The starting design was an antibody Fv modelled against a ubiquitin-like domain-containing protein from Haladaptatus. Its CDR-H3 lay across the target's strands, CDR-H1 met a loop and helix alongside, and acidic residues from both chains faced a cluster of positive charges.

Target: MQIQIRAYGTPRLALEKKRLIVTVDDGATIGDVLSNLADNHGIDANELVVMKDGIHVRQLDREARQLMDGDQLVLADTIDE

Starting design: VH: QVQLVQSGAEVKKPGSSVKVSCKASGYTVTSYDIHWVRQAPGQGLEWIGYIDLQDGDIEYNQKFKDKATITADESTNTAYMELSSLRSEDTAVYYCARNGPVYAYWGQGTLVTVSS VL: DIQMTQSPSTLSASVGDRVTITCSASSSFGAVHWYQQKPGKAPKLLIYTDDQLHSGVPARFSGSGSGTEFTLTISSLQPDDFATYYCHQVDDDYWTFGQGTKVEVK

Here is the predicted structure of the unmutated complex.
């Protein structure tokens, strides 16, 4: 299945683009996609905000949250104030 | 800290053009887009478009496609918006903004007045 | 293209009232920011990412909602809260604003 990644801040710098499509196995979790990004792009999502459907996905929920084909994840830096 | 500083107010005649600047600081400018928004007197916020400073990608609201030209100079961390063929209805405050799903930063606004 | 419908357009209220402003998106995309704007000033961020209170914003402000329906609430209106409020969808490269809600003295 294909998952769309949108990146802001340091993830965008790591990807050198604001959008990426990741191919993962059916039934993959958010954590599985984040592991793919860590392995292939060096992105450490433990220091990032991760969102799905406008909702912040906390670190404890990432391993349980399954994705569907065509889902979108947003990766951004924490608030810089 | 993140700051967006815009150029000063402008008074222009109909038929002329104006170029508004937006200097970004406090972050790596290629990591976010710069958006332009206008607000006519007594009216709401209208999105004009954005520029991606990383790859030069530019998108416009269709309403402003023939009115606004967005550019940038990465070496000076500055975005620009030029308005052409100015008319009285182009009188507005123009804002630049850096946005993300987590937080947004706005410039102070630039008043452009078009009058004879 | 996404549309944001904000209601009401104008709201007359008294100090101490509970104020509720709603914002509806035409599609389920992402997070909504809420801004307060006073005449002659740039919009000020109140609520980011649907329900997160910006630093320095009074606790009487709160946000809720997800998907296509979002709400800004002021639990007890204060004199400083008479202003215009906007929702802003932040999940797309294309920006969409609600048309604004003016909160004015009854």
């Amino acid at each position: 299945m294909q998952i769309q990644i949108r990146a802001y801040g340091t993830p965008r710098l790591a990807l050198e683009k604001k959008r990426l499509i990741v191919t993962v196995d059916d039934g993959a979790t958010i954590g599985d996609v984040l592991s793919n990004l860590a392995d292939n792009h060096g992105i450490d999502a433990n220091e990032l905000v991760v969102m799905k459907d406008g909702i912040h996905v906390r670190q404890l929920d990432r391993e349980a949250r399954q994705l569907m084909d065509g889902d979108q994840l947003v990766l951004a830096d924490t608030i810089d104030e | 800290q993140v700051q967006l500083v815009q150029s000063g107010a402008e008074v222009k005649k109909p038929g002329s053009s104006v170029k508004v600047s937006c200097k970004a600081s406090g972050y790596t400018v290629t990591s976010y887009d710069i958006h332009w928004v206008r607000q006519a007197p007594g009216q709401g916020l209208e999105w004009i478009g954005y520029i991606d400073l990383q790859d030069g990608d530019i998108e416009y609201n269709q309403k402003f496609k023939d009115k606004a030209t967005i550019t940038a100079d990465e070496s000076t961390n500055t975005a620009y918006m030029e308005l052409s063929s100015l008319r009285s209805e182009d009188t507005a405050v123009y804002y630049c903004a850096r946005n993300g799903p987590v937080y947004a930063y706005w410039g102070q606004g630039t008043l452009v007045t078009v009058s004879s | 293209d996404i549309q944001m419908t904000q209601s009401p357009s104008t709201l007359s209220a008294s100090v101490g009232d509970r104020v509720t402003i709603t914002c509806s998106a035409s599609s389920s995309f992402g997070a909504v920011h809420w801004y307060q704007q006073k005449p002659g000033k740039a919009p000020k961020l109140l609520i980011y990412t649907d329900d997160q209170l910006h630093s320095g914003v009074p606790a009487r402000f709160s946000g809720s909602g997800s998907g296509t329906e979002f709400t800004l609430t002021i639990s007890s209106l204060q004199p400083d809260d008479f202003a215009t409020y906007y929702c802003h969808q932040v999940d797309d490269d294309y920006w969409t604003f609600g048309q604004g809600t003016k909160v004015e003295v009854k």

All structures and effects on binding described here were computed, not measured. Numbering is sequential along each chain, rather than by an antibody scheme. Binder residues carry a VH or VL label, and unlabelled residues are the target's.

At the outset, VH P101 rested against Y8, M51 and V74, while VH S31 shared a backbone hydrogen bond with G9. The basic residues R6, R12, K18 and R19 all had aspartate partners. Each trial modified the baseline, the best design up to that point.

## Trial 1: VH S31T and VH V102G

Put simply, VH S31T with VH V102G was predicted to make the binder stick far less tightly. In CDR-H1, threonine kept serine's contacts with G9 and L13. In CDR-H3, glycine gave up valine's hydrophobic contacts with V49 and I79, and neighbouring VH P101 lost V74. That lost packing seems the likelier cause.

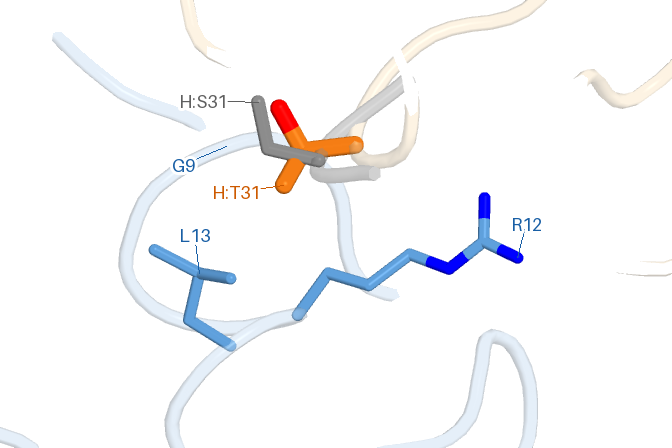
VH S31T beside G9, R12 and L13, with the old side chain gray, the new one orange and target residues blue. Dashes in these pictures mark polar contacts in a single prediction; the description keeps to bonds found in a majority of the models.

## Trial 2: VL Q52Y and VL V90D

The binder was modified through VL Q52Y and VL V90D, and its predicted affinity rose. Neither original residue had a steady target contact. The CDR-L2 tyrosine now lay against H56, and the CDR-L3 aspartate formed a salt bridge with R6. Either pairing, ring with ring or acid with base, could have helped. Both substitutions entered the baseline.

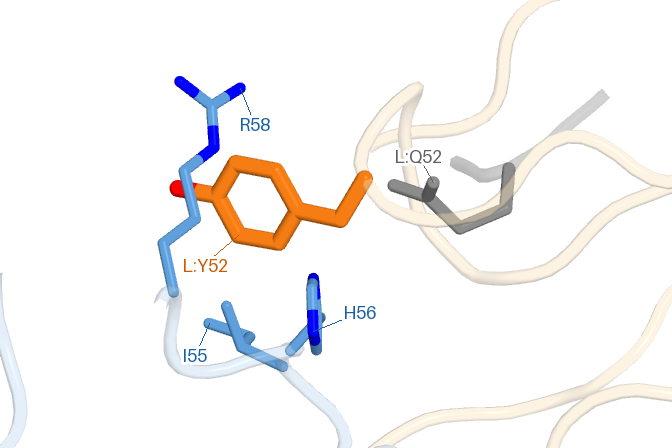
VL Q52Y near I55, H56 and R58, with the old binder overlaid on the new pose.

## Trial 3: VH P101S and VL D92S

Scoring VH P101S with VL D92S suggested much poorer binding. Proline had covered Y8, M51, V74 and A76, whereas the small, polar serine only grazed Y8 and A76. In CDR-L3, VL D92 had formed salt bridges with R6 and R19, and serine managed just a backbone hydrogen bond to R6. Packing and charge pairing suffered together, so the baseline stood.

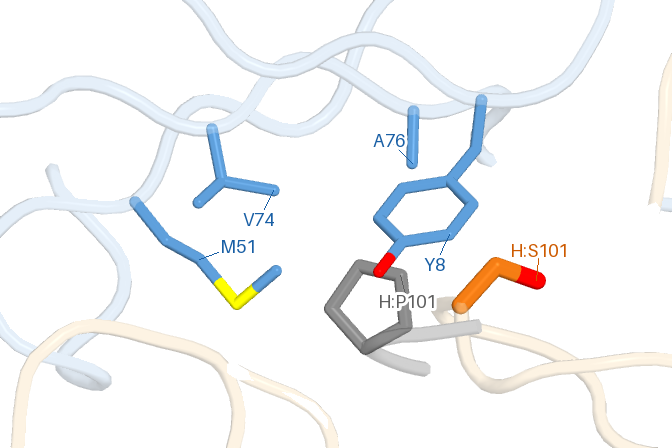
VH P101S facing Y8, M51, V74 and A76.

## Trial 4: VH S31V and VH N99E

When introduced together, VH S31V and VH N99E impaired predicted binding. Valine touched G9, R12 and L13 but lacked serine's backbone hydrogen bonds to G9 and R12, perhaps because its branching shifted the loop. In CDR-H3, glutamate merely brushed Y8, as asparagine had. Neither was kept.

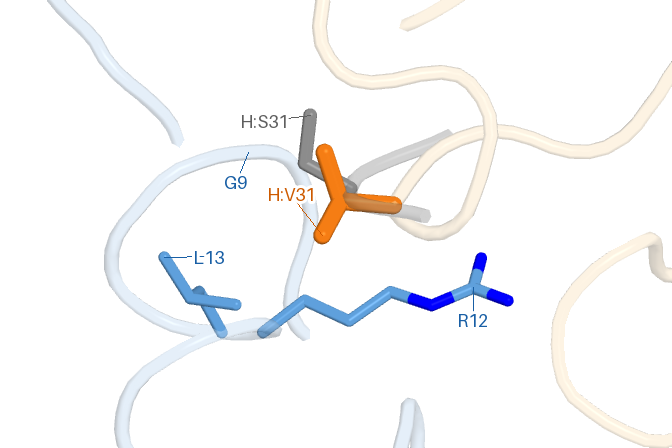
VH S31V beside G9, R12 and L13.

## Trial 5: VH D52E and VH R98M

VH D52E with VH R98M made the modelled binder stick far less tightly. The longer CDR-H2 glutamate formed salt bridges with R12 and K18, which aspartate had hardly reached. However, uncharged methionine lost the VH R98 salt bridge to D80, and VH Q54 let go of E16 and K17. Those losses may have outweighed the gains.

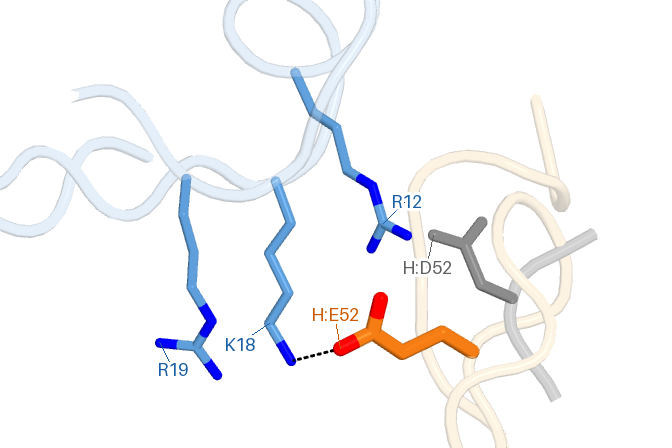
VH D52E near R12, K18 and R19.

## Trial 6: VH D33P and VL W95Y

With VH D33P and VL W95Y, predicted affinity rose. Proline traded aspartate's salt bridges to R12 and K18 for contact with the Y8 ring, while VL position 95 had no steady contact before or after. The pose shifted: VH T30 gained a backbone hydrogen bond to R12, VH Y32 bonded to the D77 backbone, and VH D52 paired with K18. Proline's rigidity may have favored this arrangement. Both substitutions were carried forward.

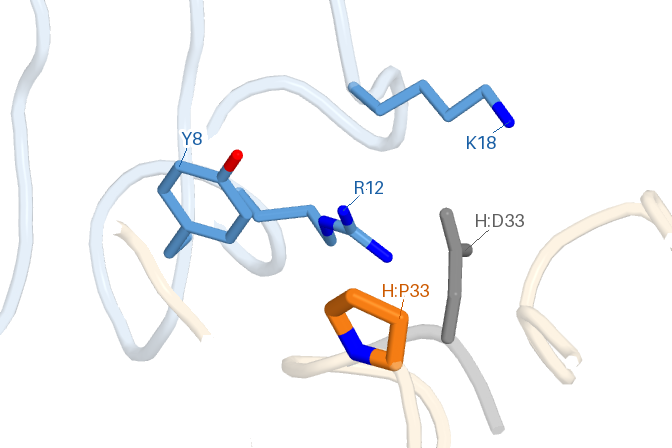
VH D33P among Y8, R12 and K18.

## Trial 7: VH G100I and VL T49M

Scoring VH G100I with VL T49M suggested much poorer binding. Glycine had sat at the edge of Y8 and A76, and threonine against M51, G54, I55 and H56. Both replacements were bulkier, so crowding is plausible, but the variant could not be placed reliably enough to tell.

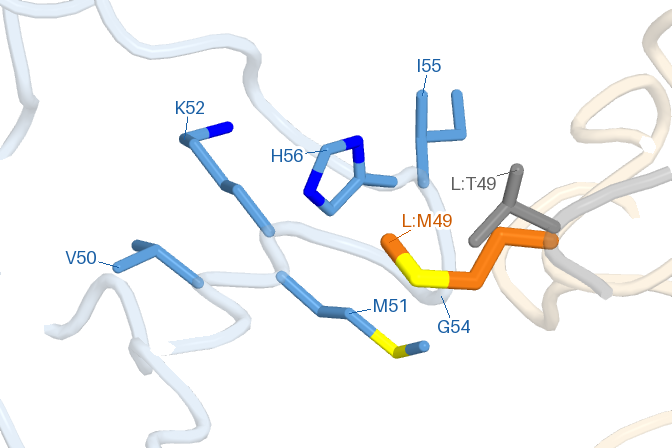
VL T49M near V50, M51, K52, G54, I55 and H56, with the variant overlaid on the earlier pose.

## Trial 8: VH Q54F and VH N99E

Introduced together, VH Q54F and VH N99E improved predicted binding. Glutamine had touched only R12, whereas phenylalanine spread across R12, E16, K17 and K18, whose long side chains offer carbon surface to a ring. Glutamate, replacing an asparagine that skimmed Y8, now pressed against it and formed a hydrogen bond. It had not done so in trial 4, so its role apparently depended on context. The pair joined the baseline.

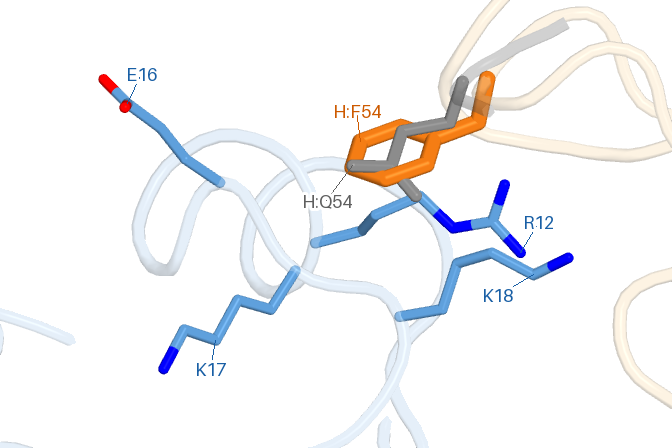
VH Q54F beside R12, E16, K17 and K18.

## Trial 9: VH D52Y and VL Y48W

Put simply, VH D52Y with VL Y48W was expected to make the binder stick far less tightly. Tyrosine touched R12 and bonded to the G9 backbone, but sacrificed aspartate's salt bridges with R12 and K18. The framework tryptophan met D53 and V74, where VL Y48 had covered M51, I55 and H56. The pose was different, suggesting that the larger residues did not fit the earlier one.

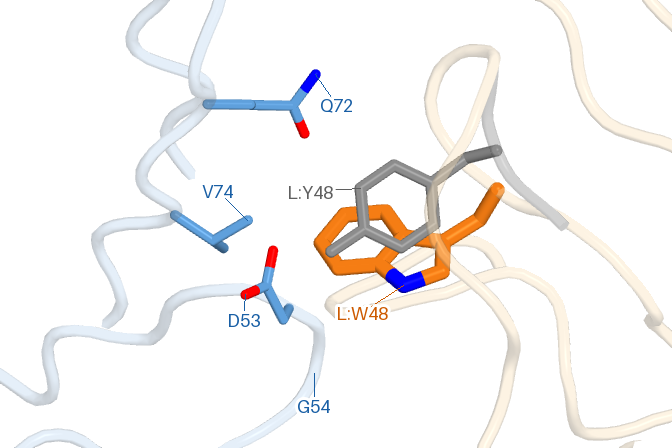
VL Y48W near D53, G54, Q72 and V74, with the old binder overlaid on the new pose.

## Trial 10: VH T30K and VH G100N

After VH T30K and VH G100N, computed affinity fell sharply. Lysine kept threonine's backbone hydrogen bond to R12. Asparagine grazed A76 and I79 instead of Y8 and A76, and VL D92 lost its salt bridge with R19. These modest changes do not fully explain the drop, although both trials that replaced VH G100 fared poorly.

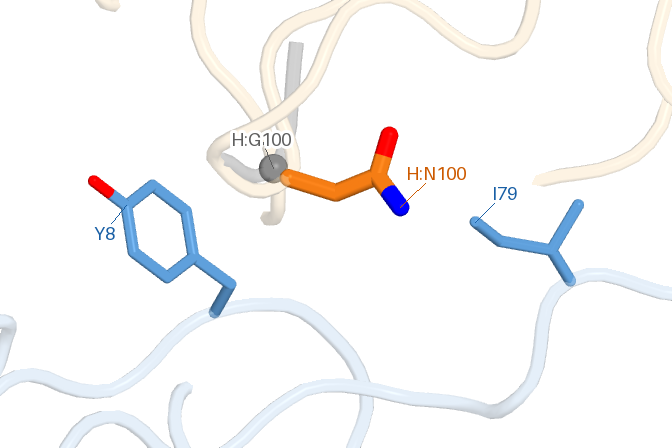
VH G100N near Y8 and I79.

## Trial 11: VH F54K and VL D51S

Scoring VH F54K with VL D51S suggested much poorer binding. Lysine touched R12 and L13, abandoning phenylalanine's contacts with E16, K17 and K18 and adding positive charge to a basic area. Serine lost aspartate's hydrogen bond to H56 and salt bridge to R58. The pose shifted, and CDR-H1 lost its backbone bonds with R12 and D77.

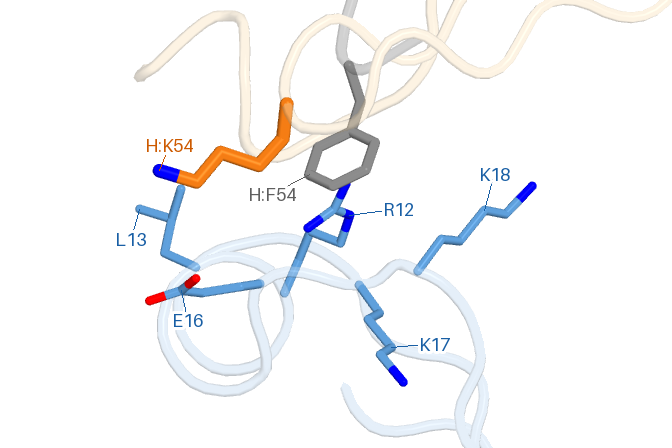
VH F54K near R12, L13, E16, K17 and K18.

## Trial 12: VL L53M and VL S55N

When introduced, VL L53M and VL S55N left predicted binding about the same. Methionine dropped leucine's contact with I79, and asparagine brushed D80 where serine had brushed E81. This edge of CDR-L2 seemed to tolerate mild changes, but the baseline was retained.

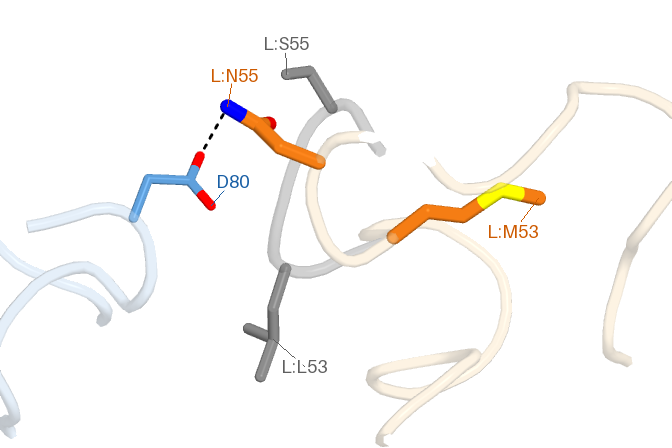
VL L53M and VL S55N near D80, with the old binder overlaid on the new pose.

## Trial 13: VH Y105D and VL S55E

VH Y105D with VL S55E was predicted to make the binder stick less tightly. Aspartate lost tyrosine's hydrogen bond to the D80 backbone, and glutamate lost serine's faint contact with E81. Both added negative charge near the target's acidic tail, so repulsion may have contributed.

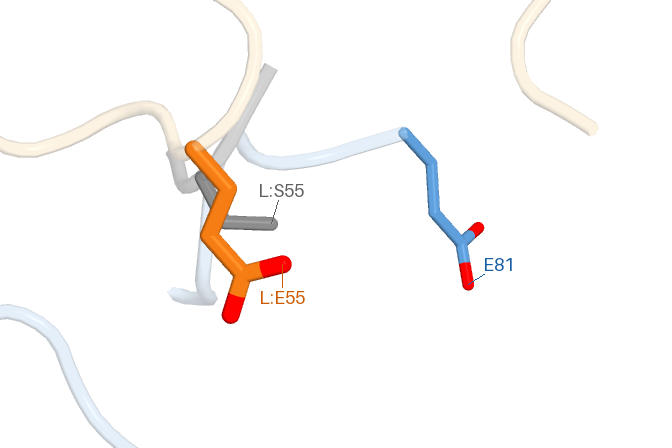
VL S55E near E81.

## Trial 14: VH Y32R and VL D92L

The binder received VH Y32R and VL D92L, and its predicted affinity fell steeply. Tyrosine had lain against Y8 and G9 and hydrogen-bonded to D77, while aspartate had paired with R6 and R19, which leucine cannot do. The variant had no dependable pose, leaving its new contacts unknown.

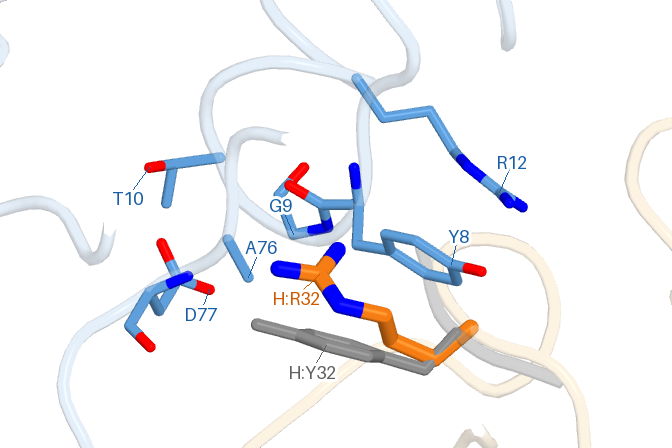
VH Y32R near Y8, G9, T10, R12, A76 and D77, with the variant overlaid on the earlier pose.

## Trial 15: VH P33L and VL D50E

Scoring VH P33L with VL D50E suggested much poorer binding. Leucine touched Y8 as proline had, and neither acid at VL position 50 steadily engaged the target. New salt bridges appeared at R6 and R19, but CDR-H1 lost its backbone bonds with R12 and D77, consistent with proline having shaped that loop.

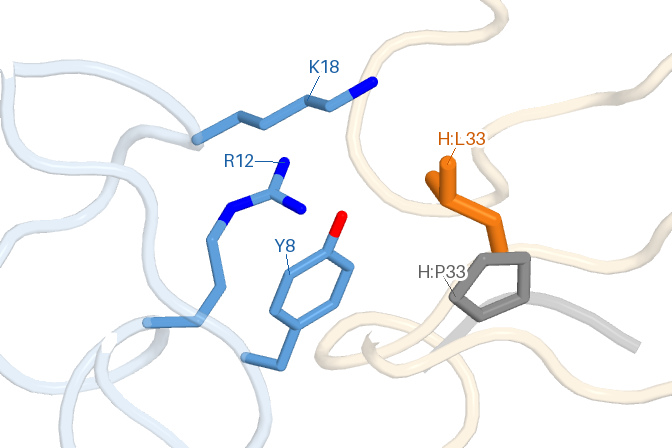
VH P33L among Y8, R12 and K18.

## Trial 16: VH D52W and VH E99H

Introduced together, VH D52W and VH E99H greatly impaired predicted binding. Tryptophan lay against Y8 and R12 but could not replace aspartate's salt bridges to R12 and K18. Histidine still touched Y8, without glutamate's hydrogen bond, and CDR-H1 lost its backbone bonds to R12. Ring contacts apparently did not compensate.

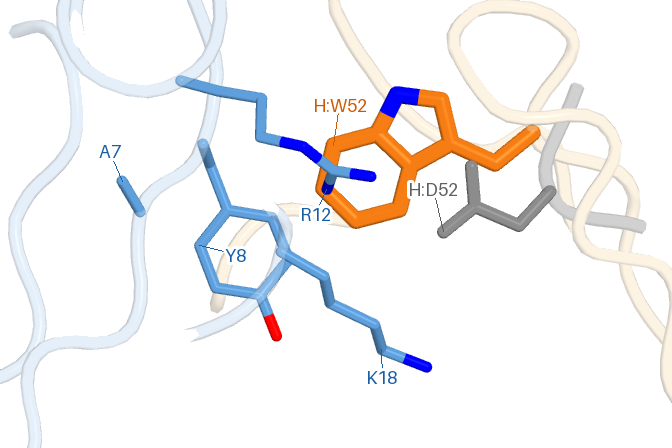
VH D52W near A7, Y8, R12 and K18.

## What the target wants

The best design came from trial 8 and was predicted to bind far better than the start, with a confidently modelled interface. It carried VH D33P, VH Q54F, VH N99E, VL Q52Y, VL V90D and VL W95Y, though none of those VL residues kept a steady target contact.

Final design: VH: QVQLVQSGAEVKKPGSSVKVSCKASGYTVTSYPIHWVRQAPGQGLEWIGYIDLFDGDIEYNQKFKDKATITADESTNTAYMELSSLRSEDTAVYYCAREGPVYAYWGQGTLVTVSS VL: DIQMTQSPSTLSASVGDRVTITCSASSSFGAVHWYQQKPGKAPKLLIYTDDYLHSGVPARFSGSGSGTEFTLTISSLQPDDFATYYCHQDDDDYYTFGQGTKVEVK

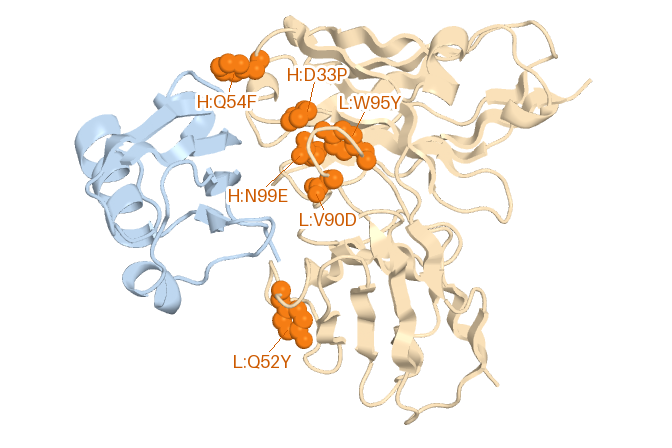
The final complex, with the target pale blue, the binder pale orange and side chains that differ from the start as orange spheres.

Because substitutions came in pairs, individual credit remains an inference. The predictions favor surrounding Y8 with VH Y32, VH P33, VH E99 and VH P101, combining ring packing with hydrogen bonding. They favor aromatics at VH 54, over R12 and E16 to K18, and at VL 48, over M51, I55 and H56. They also favor acids facing basic residues: VH D52 at R12 and K18, VL D92 at R6 and R19, and VL D51 at R58.

The predictions argue against bulk at VH 52 or VH 100, stripping hydrophobic side chains from CDR-H3, and adding acids near D80 and E81. Extra salt bridges were no guarantee of a better prediction, particularly when CDR-H1 lost its backbone hydrogen bonds to the target.